# Fitting a nanobody to a bacterial cysteine-rich domain-containing protein

A site that mixes charged groups, exposed backbone and nonpolar side chains sets a binder two tasks: to cover the hydrophobic surface, and to supply partners for the polar groups it takes away from water. The target here, a bacterial cysteine-rich domain-containing protein, presents such a site across its helices and loops. All structures and binding effects described are computed predictions rather than laboratory measurements.

Target sequence: MHPLIDKQTVKLIRQTGATFANAPDRKEILEQHGLPCDQKAENVIVTGCQILPAMPRVLQALAWVFDRAGFSYTFLSEEYCCGNNLYRPAIKAKDQEALAECQDLSKAFVEQNINKARQLGASRLVIFCSPCYPIYKHAFPDENIVFYPTAIEECLPSLERDMDIDYYAGCYRLHKKFAPVPMDLKGVSKCFSKIKGLGVHSISAPQCCYKPEGAAHMMNSVQTRTMVHVCTGCYFQALMNAPKDEKEPLNILMLPEFIDNILQEAKS

Starting nanobody: QVQLVESGGALVQPGGSLRLSCAASGFTFRFWESRWYRQAPGKEREWVAGMNPFTGSTSYEDSVKGRFTISRDDARNTVYLQMNSLKPEDTAVYYCNVIGDFGYWGQGTQVTVSS

The two are predicted to dock like this:
């Protein structure tokens, strides 16, 4: 194994599918939150490693959006990490041999999830984890793989809601460094366009939000009381960098939560 | 800029104790797994300890179980490695690493255990 590749992370992904020891039991979390797992379905939802144990309510919101539309989906009780966290040393060193080996490891990891999806009769994978998307598309370009806002858009009727939001578009320049595959962001624009009266202020990401300057730019660019995120990592950064002790705190949401809120209000 | 600053490495006698620190700037440890690694002269870097960011559950390499303890102070944004009952085979450069979207490494701190 190339010296730039973290052997411990590879070992853990091979053994458990997760990047950390003693990972929370995915099946227990899914069941506690009423999320279907390992069922026959047209779509398998690939969550990534972080969102389910950290913020399962985001996936509940996604599930509620899907359920309203009769969308056929399931989660996996055993899901392998795509291995995107292995890539940084190779990217930083501009080491093409190390990068190629990371991509080969990722292919083996994501193939596990594809095979499980086939066993469940699924014809499509819906990727929730944004850095995973280019990895899946690069490894298996002929498989039916979409980024999750596309699936949300398929579930949306025409809606009306007179409000303004901030949308943090994210920095996808780093995702291109995982694989030469662009992010599929058309679903985000299409979701917003189905909501008449929605004003969207898009916040650009000139720097990664994991850098202090990028986090500051993100928070200083807010113009409304609602900030919508598509990427789990950006969502976590917004939560950590939101001003504390405000009387009216910024409402920081992932896209599924925002859409679920709009759908709930439309019923009344 | 993201930085991990390690400290606490020293020369100690066998049976001694040390506490290593890893202070982060530019990000927080809260959502990300923290790990300690070590590299002895002429050997590969090996994993020593890790902490699950969601449950706080800890894990250890077999040769350090019961002697080493990883911990985290969210208020100080710092991860620690408490090393007790130190042995000559614990001599190494110790590295902090944070597992996230991109994996971040510290610069390392030298621990020498010699009689």

Numbering is sequential along each chain and follows no antibody scheme.

In the starting model, the binder's CDR1 loop lays Phe31 and Trp32 against target Phe236, CDR2 meets the loop around target Phe20, and CDR3 reaches target Asn85, Arg88, Phe178 and Tyr210. Binder Arg35 and Glu44 form salt bridges with target Asp6 and Lys7, respectively. This nanobody is the first working design, and each trial is compared with the working design current at that point.

## Trial 1: p.Gly100Asp

For the p.Gly100Asp variant, binding is predicted to be far worse. Gly100, in the binder's CDR3, only grazes target Asn85, and with aspartate there the complex cannot be modelled reliably. The carboxylate may be too large or too costly to strip of water, though no contacts confirm this.

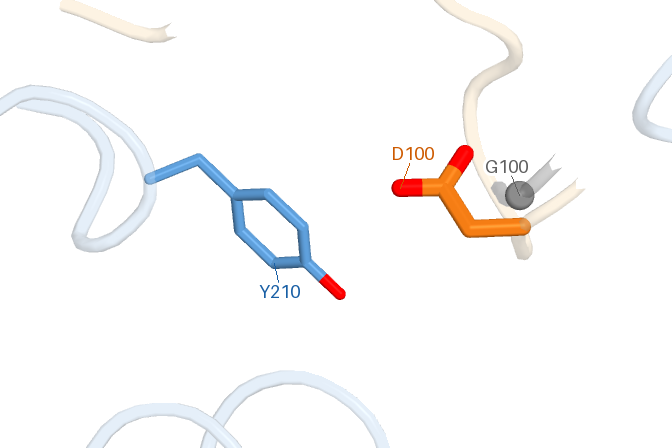
Binder p.Gly100Asp near target Tyr210, with the old residue in gray, the new in orange and the target in blue. Here and below, any dashes link polar atoms that lie close in one sampled model; the text counts only contacts that most of the models share.

## Trial 2: p.Trp32Lys

The p.Trp32Lys mutation is flagged as possibly neutral for predicted affinity. The CDR1 tryptophan rests against target Gln50 and Phe236, whereas lysine lies against target Tyr210, and binder Tyr37 loses its packing with target Asp6. The new contact may offset the losses, but the working design keeps tryptophan.

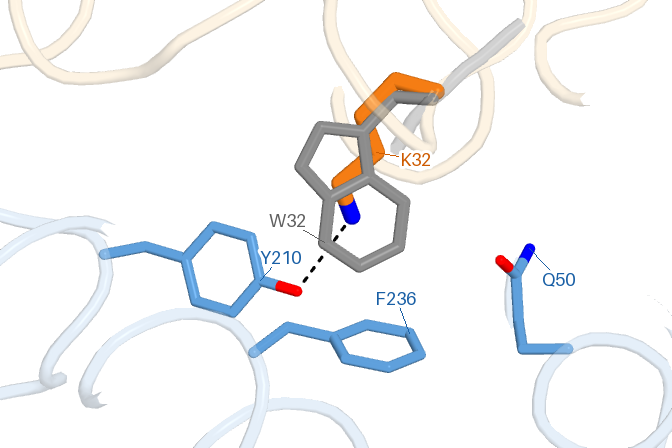
Binder p.Trp32Lys with target Gln50, Tyr210 and Phe236.

## Trial 3: p.Asp101Thr

Modelling suggests that, with p.Asp101Thr, the binder gains greatly in affinity. Asp101 in CDR3 hydrogen-bonds to target Tyr210, while threonine merely brushes target Arg88. Binder Pro53 replaces binder Asn52 against target Phe20, and binder Trp32 loses its packing with target Phe236.

These contacts do not explain so large a gain. One possibility is that a neutral side chain costs less to desolvate than a carboxylate. The variant becomes the working design.

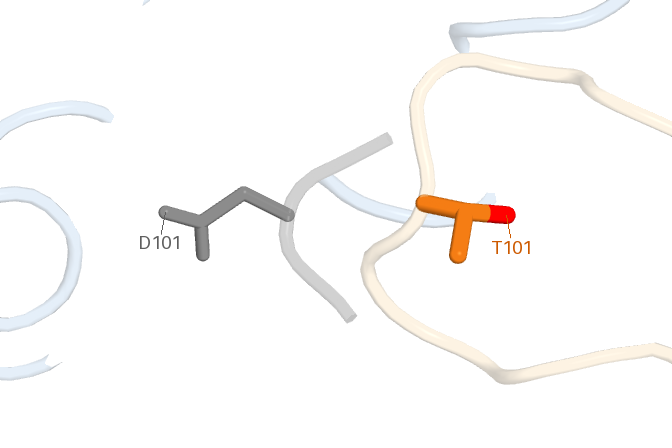
Binder p.Asp101Thr, with the earlier binder superimposed on the new pose.

## Trial 4: p.Tyr104Val

The p.Tyr104Val variant is predicted to bind much worse. Tyr104 in CDR3 makes only glancing contact with target Lys92 and Lys211, yet valine leaves no credible binding pose. Such light contacts hardly account for the loss, so the ring may help to shape the loop. Tyrosine stays.

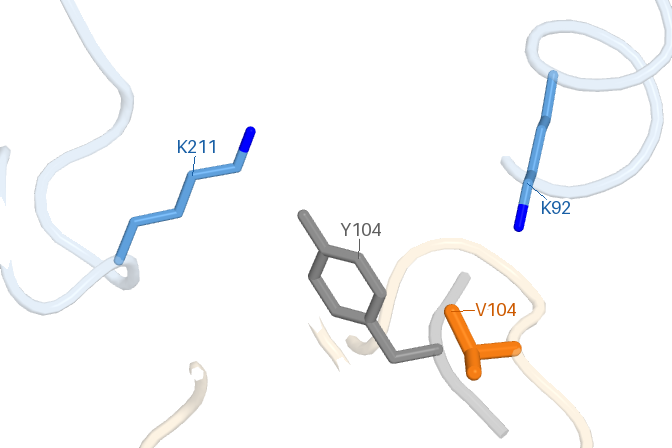
Binder p.Tyr104Val with target Lys92 and Lys211.

## Trial 5: p.Phe54Gly

The prediction flags p.Phe54Gly for a possible large loss of affinity. In CDR2, Phe54 nestles against target Phe20, Pro53 and Ala54, while the glycine variant cannot be placed with confidence. Removing the ring probably uncovers this nonpolar patch and loosens the loop. The mutation is discarded.

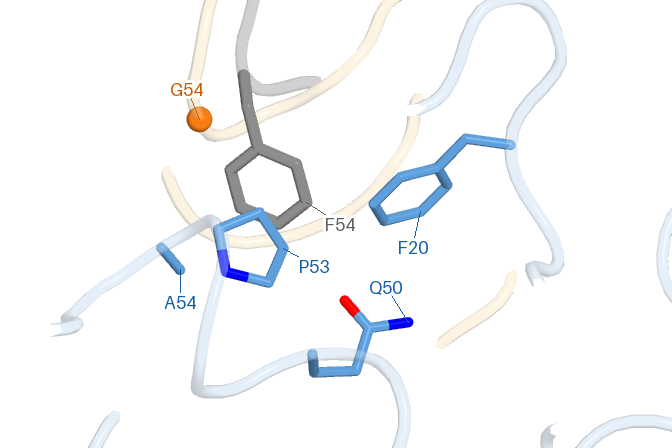
Binder p.Phe54Gly with target Phe20, Gln50, Pro53 and Ala54.

## Trial 6: p.Arg30Gly

Modelling suggests that p.Arg30Gly costs the binder a great deal of affinity. Both residues at this CDR1 position just reach target Met240, and binder Ser57 trades packing against target Asn22 for a hydrogen bond to it. The contacts leave the loss unexplained, although glycine may make CDR1 too flexible. Arginine is retained.

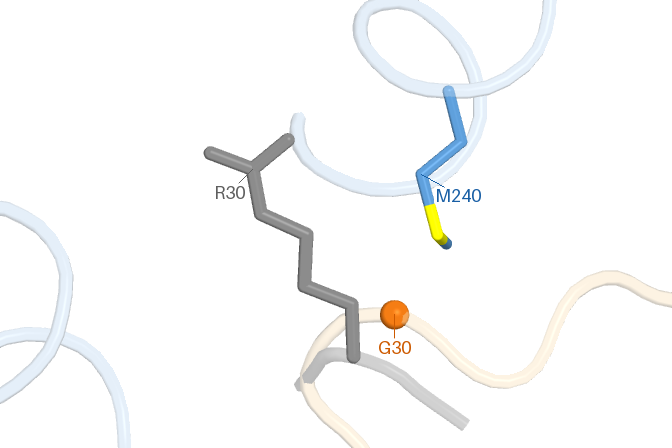
Binder p.Arg30Gly beside target Met240.

## Trial 7: p.Phe31Leu

For the p.Phe31Leu variant, computed binding is far worse. Phe31 in CDR1 spans the target's helical residues Phe236 and Met240, whereas leucine keeps only Phe236. Binder Ser57 gains a hydrogen bond to target Asn22 and binder Tyr104 settles against target Arg88, but these apparently cannot make up for a broad aromatic face. The working design is unchanged.

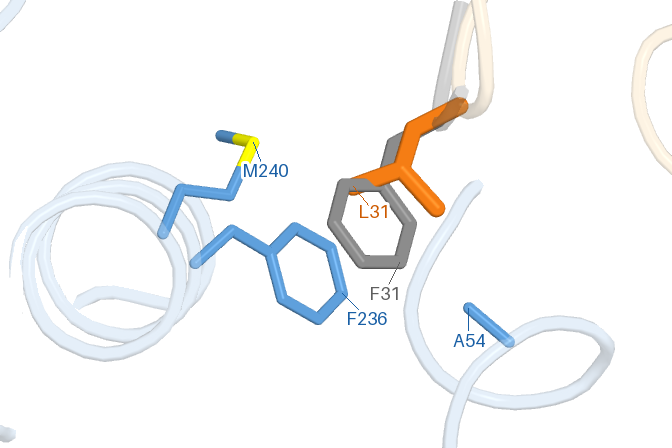
Binder p.Phe31Leu with target Ala54, Phe236 and Met240.

## Trial 8: p.Asn52Lys

The p.Asn52Lys mutation is flagged for a possible steep fall in predicted affinity. Asn52 in CDR2 hydrogen-bonds to the backbone of target Ala21 and Asn22, and lysine yields no dependable pose. A long, charged side chain plausibly fits poorly so close to the target loop. Asparagine stays.

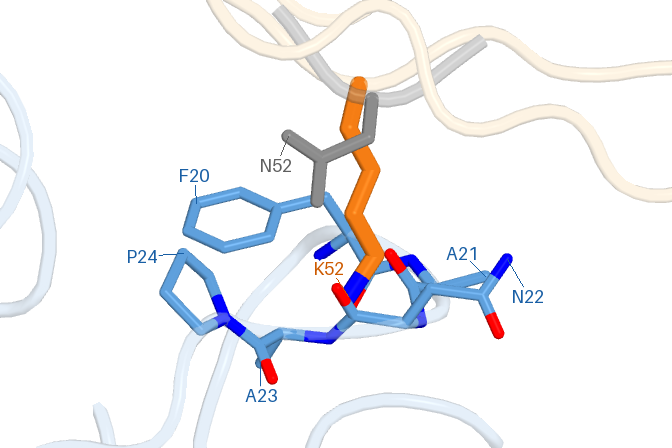
The p.Asn52Lys variant superimposed on the earlier pose, with target Phe20 through Pro24.

## Trial 9: p.Phe31Ile

Modelling suggests that the binder loses affinity with p.Phe31Ile. Isoleucine contacts target Phe236 and Met240, just as the CDR1 phenylalanine does, so the difference may lie in how a branched chain and a flat ring fit the same partners. The mutation is set aside.

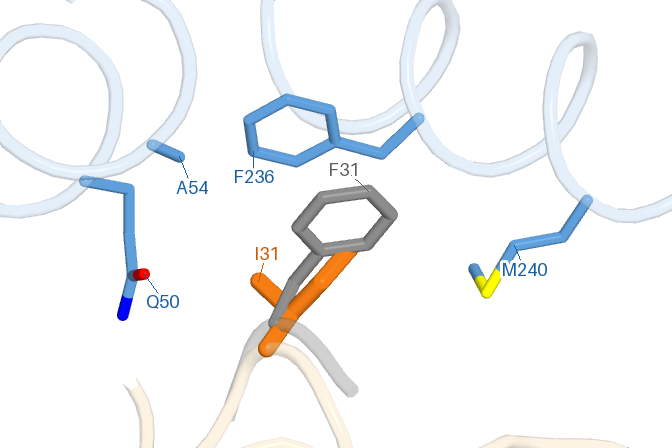
Binder p.Phe31Ile with target Gln50, Ala54, Phe236 and Met240.

## Trial 10: p.Phe31Trp

For the p.Phe31Trp variant, predicted binding is about the same. Tryptophan preserves the contacts with target Phe236 and Met240 and extends to target Ala54 and Met55, while binder Phe27 meets target Tyr210. Taken with leucine and isoleucine, this suggests that an aromatic face matters more than extra reach. The working design keeps phenylalanine.

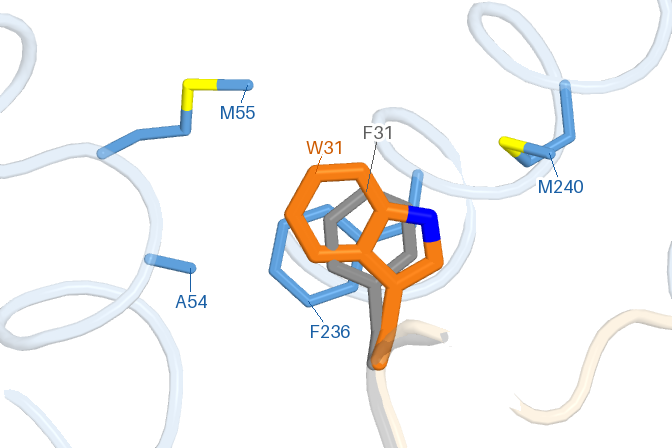
Binder p.Phe31Trp with target Ala54, Met55, Phe236 and Met240.

## Trial 11: p.Gly103Met

The prediction flags p.Gly103Met for a possible large drop in affinity. Gly103 in CDR3 lightly touches target Arg88 and Lys92, and with methionine no convincing complex emerges. The side chain may crowd the target helix, or the loop may need a backbone conformation that favors glycine. The mutation is dropped.

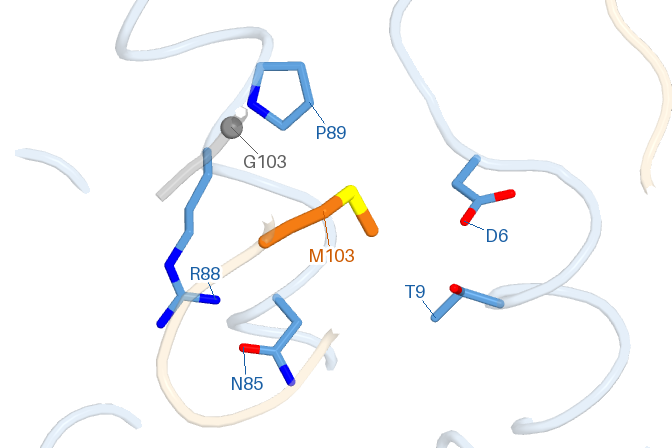
The p.Gly103Met variant superimposed on the earlier pose, with target Asp6, Thr9, Asn85, Arg88 and Pro89.

## Trial 12: p.Asn52Tyr

Modelling suggests that p.Asn52Tyr lowers affinity. Tyrosine exchanges the CDR2 asparagine's hydrogen bonds to the target backbone for packing against target Phe20, Ala23, Pro24 and Pro53. Meanwhile, binder Pro53 and Phe54 lose their packing with target Phe20, and binder Phe54 also loses target Pro53. The new ring seems to compete with its neighbors for the same surface, and it is not kept.

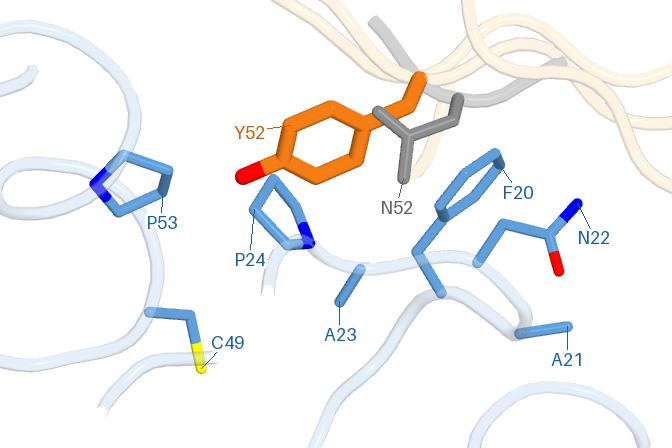
Binder p.Asn52Tyr with target Phe20 through Pro24, Cys49 and Pro53.

## Trial 13: p.Ile99Phe

The p.Ile99Phe variant is expected to bind far worse. Ile99 in CDR3 sits against target Asn85, whereas phenylalanine leaves the binder without a trustworthy placement. The rigid ring may need more room than this position offers. Isoleucine remains.

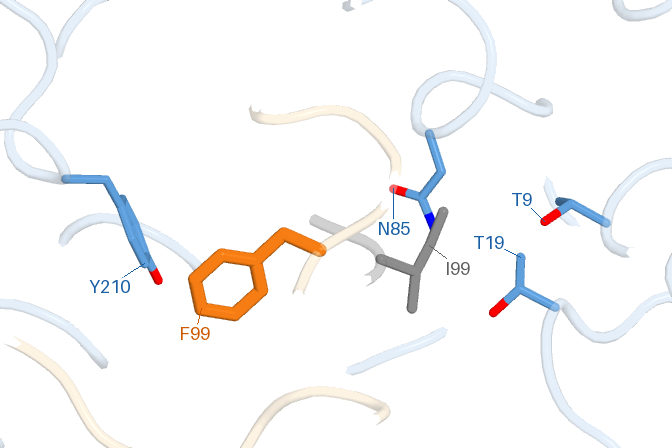
Binder p.Ile99Phe with target Thr9, Thr19, Asn85 and Tyr210.

## Trial 14: p.Gly100Ala

The p.Gly100Ala mutation is flagged for a possible gain in predicted affinity. The CDR3 glycine skims target Asn85 and Arg88, and alanine touches target Asn84, Asn85 and Tyr210 just as lightly. Elsewhere, binder Val2 gains packing with target Tyr210, the backbone of binder Gly26 hydrogen-bonds to target Gln237, and binder Trp32 regains target Phe236. Binder Asn52 loses its hydrogen bonds to the target backbone, and binder Ser57 its packing with target Asn22.

A methyl group may steady CDR3 and adjust the binder's seating without the bulk or charge of aspartate. The mutation joins the working design.

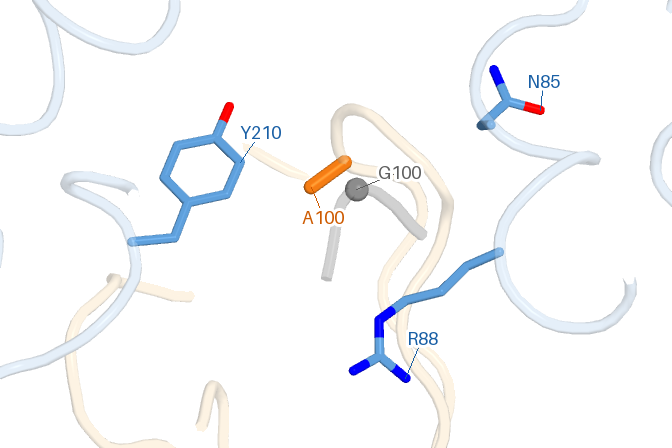
Binder p.Gly100Ala with target Asn85, Arg88 and Tyr210.

## The final design: p.Gly100Ala + p.Asp101Thr

The best design overall carries p.Gly100Ala + p.Asp101Thr. It is predicted to bind far better than the starting nanobody, and its interface is modelled with moderate confidence.

Final sequence: QVQLVESGGALVQPGGSLRLSCAASGFTFRFWESRWYRQAPGKEREWVAGMNPFTGSTSYEDSVKGRFTISRDDARNTVYLQMNSLKPEDTAVYYCNVIATFGYWGQGTQVTVSS

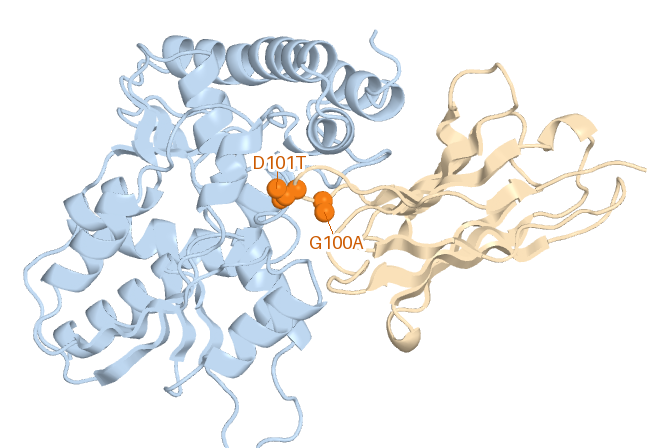
The whole final complex, with the target in pale blue, the binder in pale orange and the side chains of binder Ala100 and Thr101 as orange spheres.

## What this target wants from a binder

In CDR3, the predictions favor small, uncharged residues over aspartate at binder positions 100 and 101. In the final model, binder Thr101 lies against target Pro131, Phe178 and Tyr210 and hydrogen-bonds to that tyrosine. Nearby, they favor keeping binder Ile99 and Gly103 over the bulkier replacements tried, and Tyr104 over valine.

On the nonpolar patches, the predictions favor aromatic rings: phenylalanine or tryptophan at binder position 31 for target Phe236 and Met240, and binder Phe54 for target Pro53 and Ala54. Binder position 32 tolerates lysine. They disfavor leucine or isoleucine at binder position 31, lysine or tyrosine in place of the compact Asn52, and glycine at 30 or 54.

The modelled interface also rests on positions that no trial tests. Binder Arg35 and Tyr37 engage target Asp6, binder Glu44 pairs with target Lys7, and binder Phe102 forms backbone hydrogen bonds with target Asn84, Tyr87 and Arg88 while lying against target Ile91 and Phe178. The models support preserving these contacts, although their separate contributions are unknown.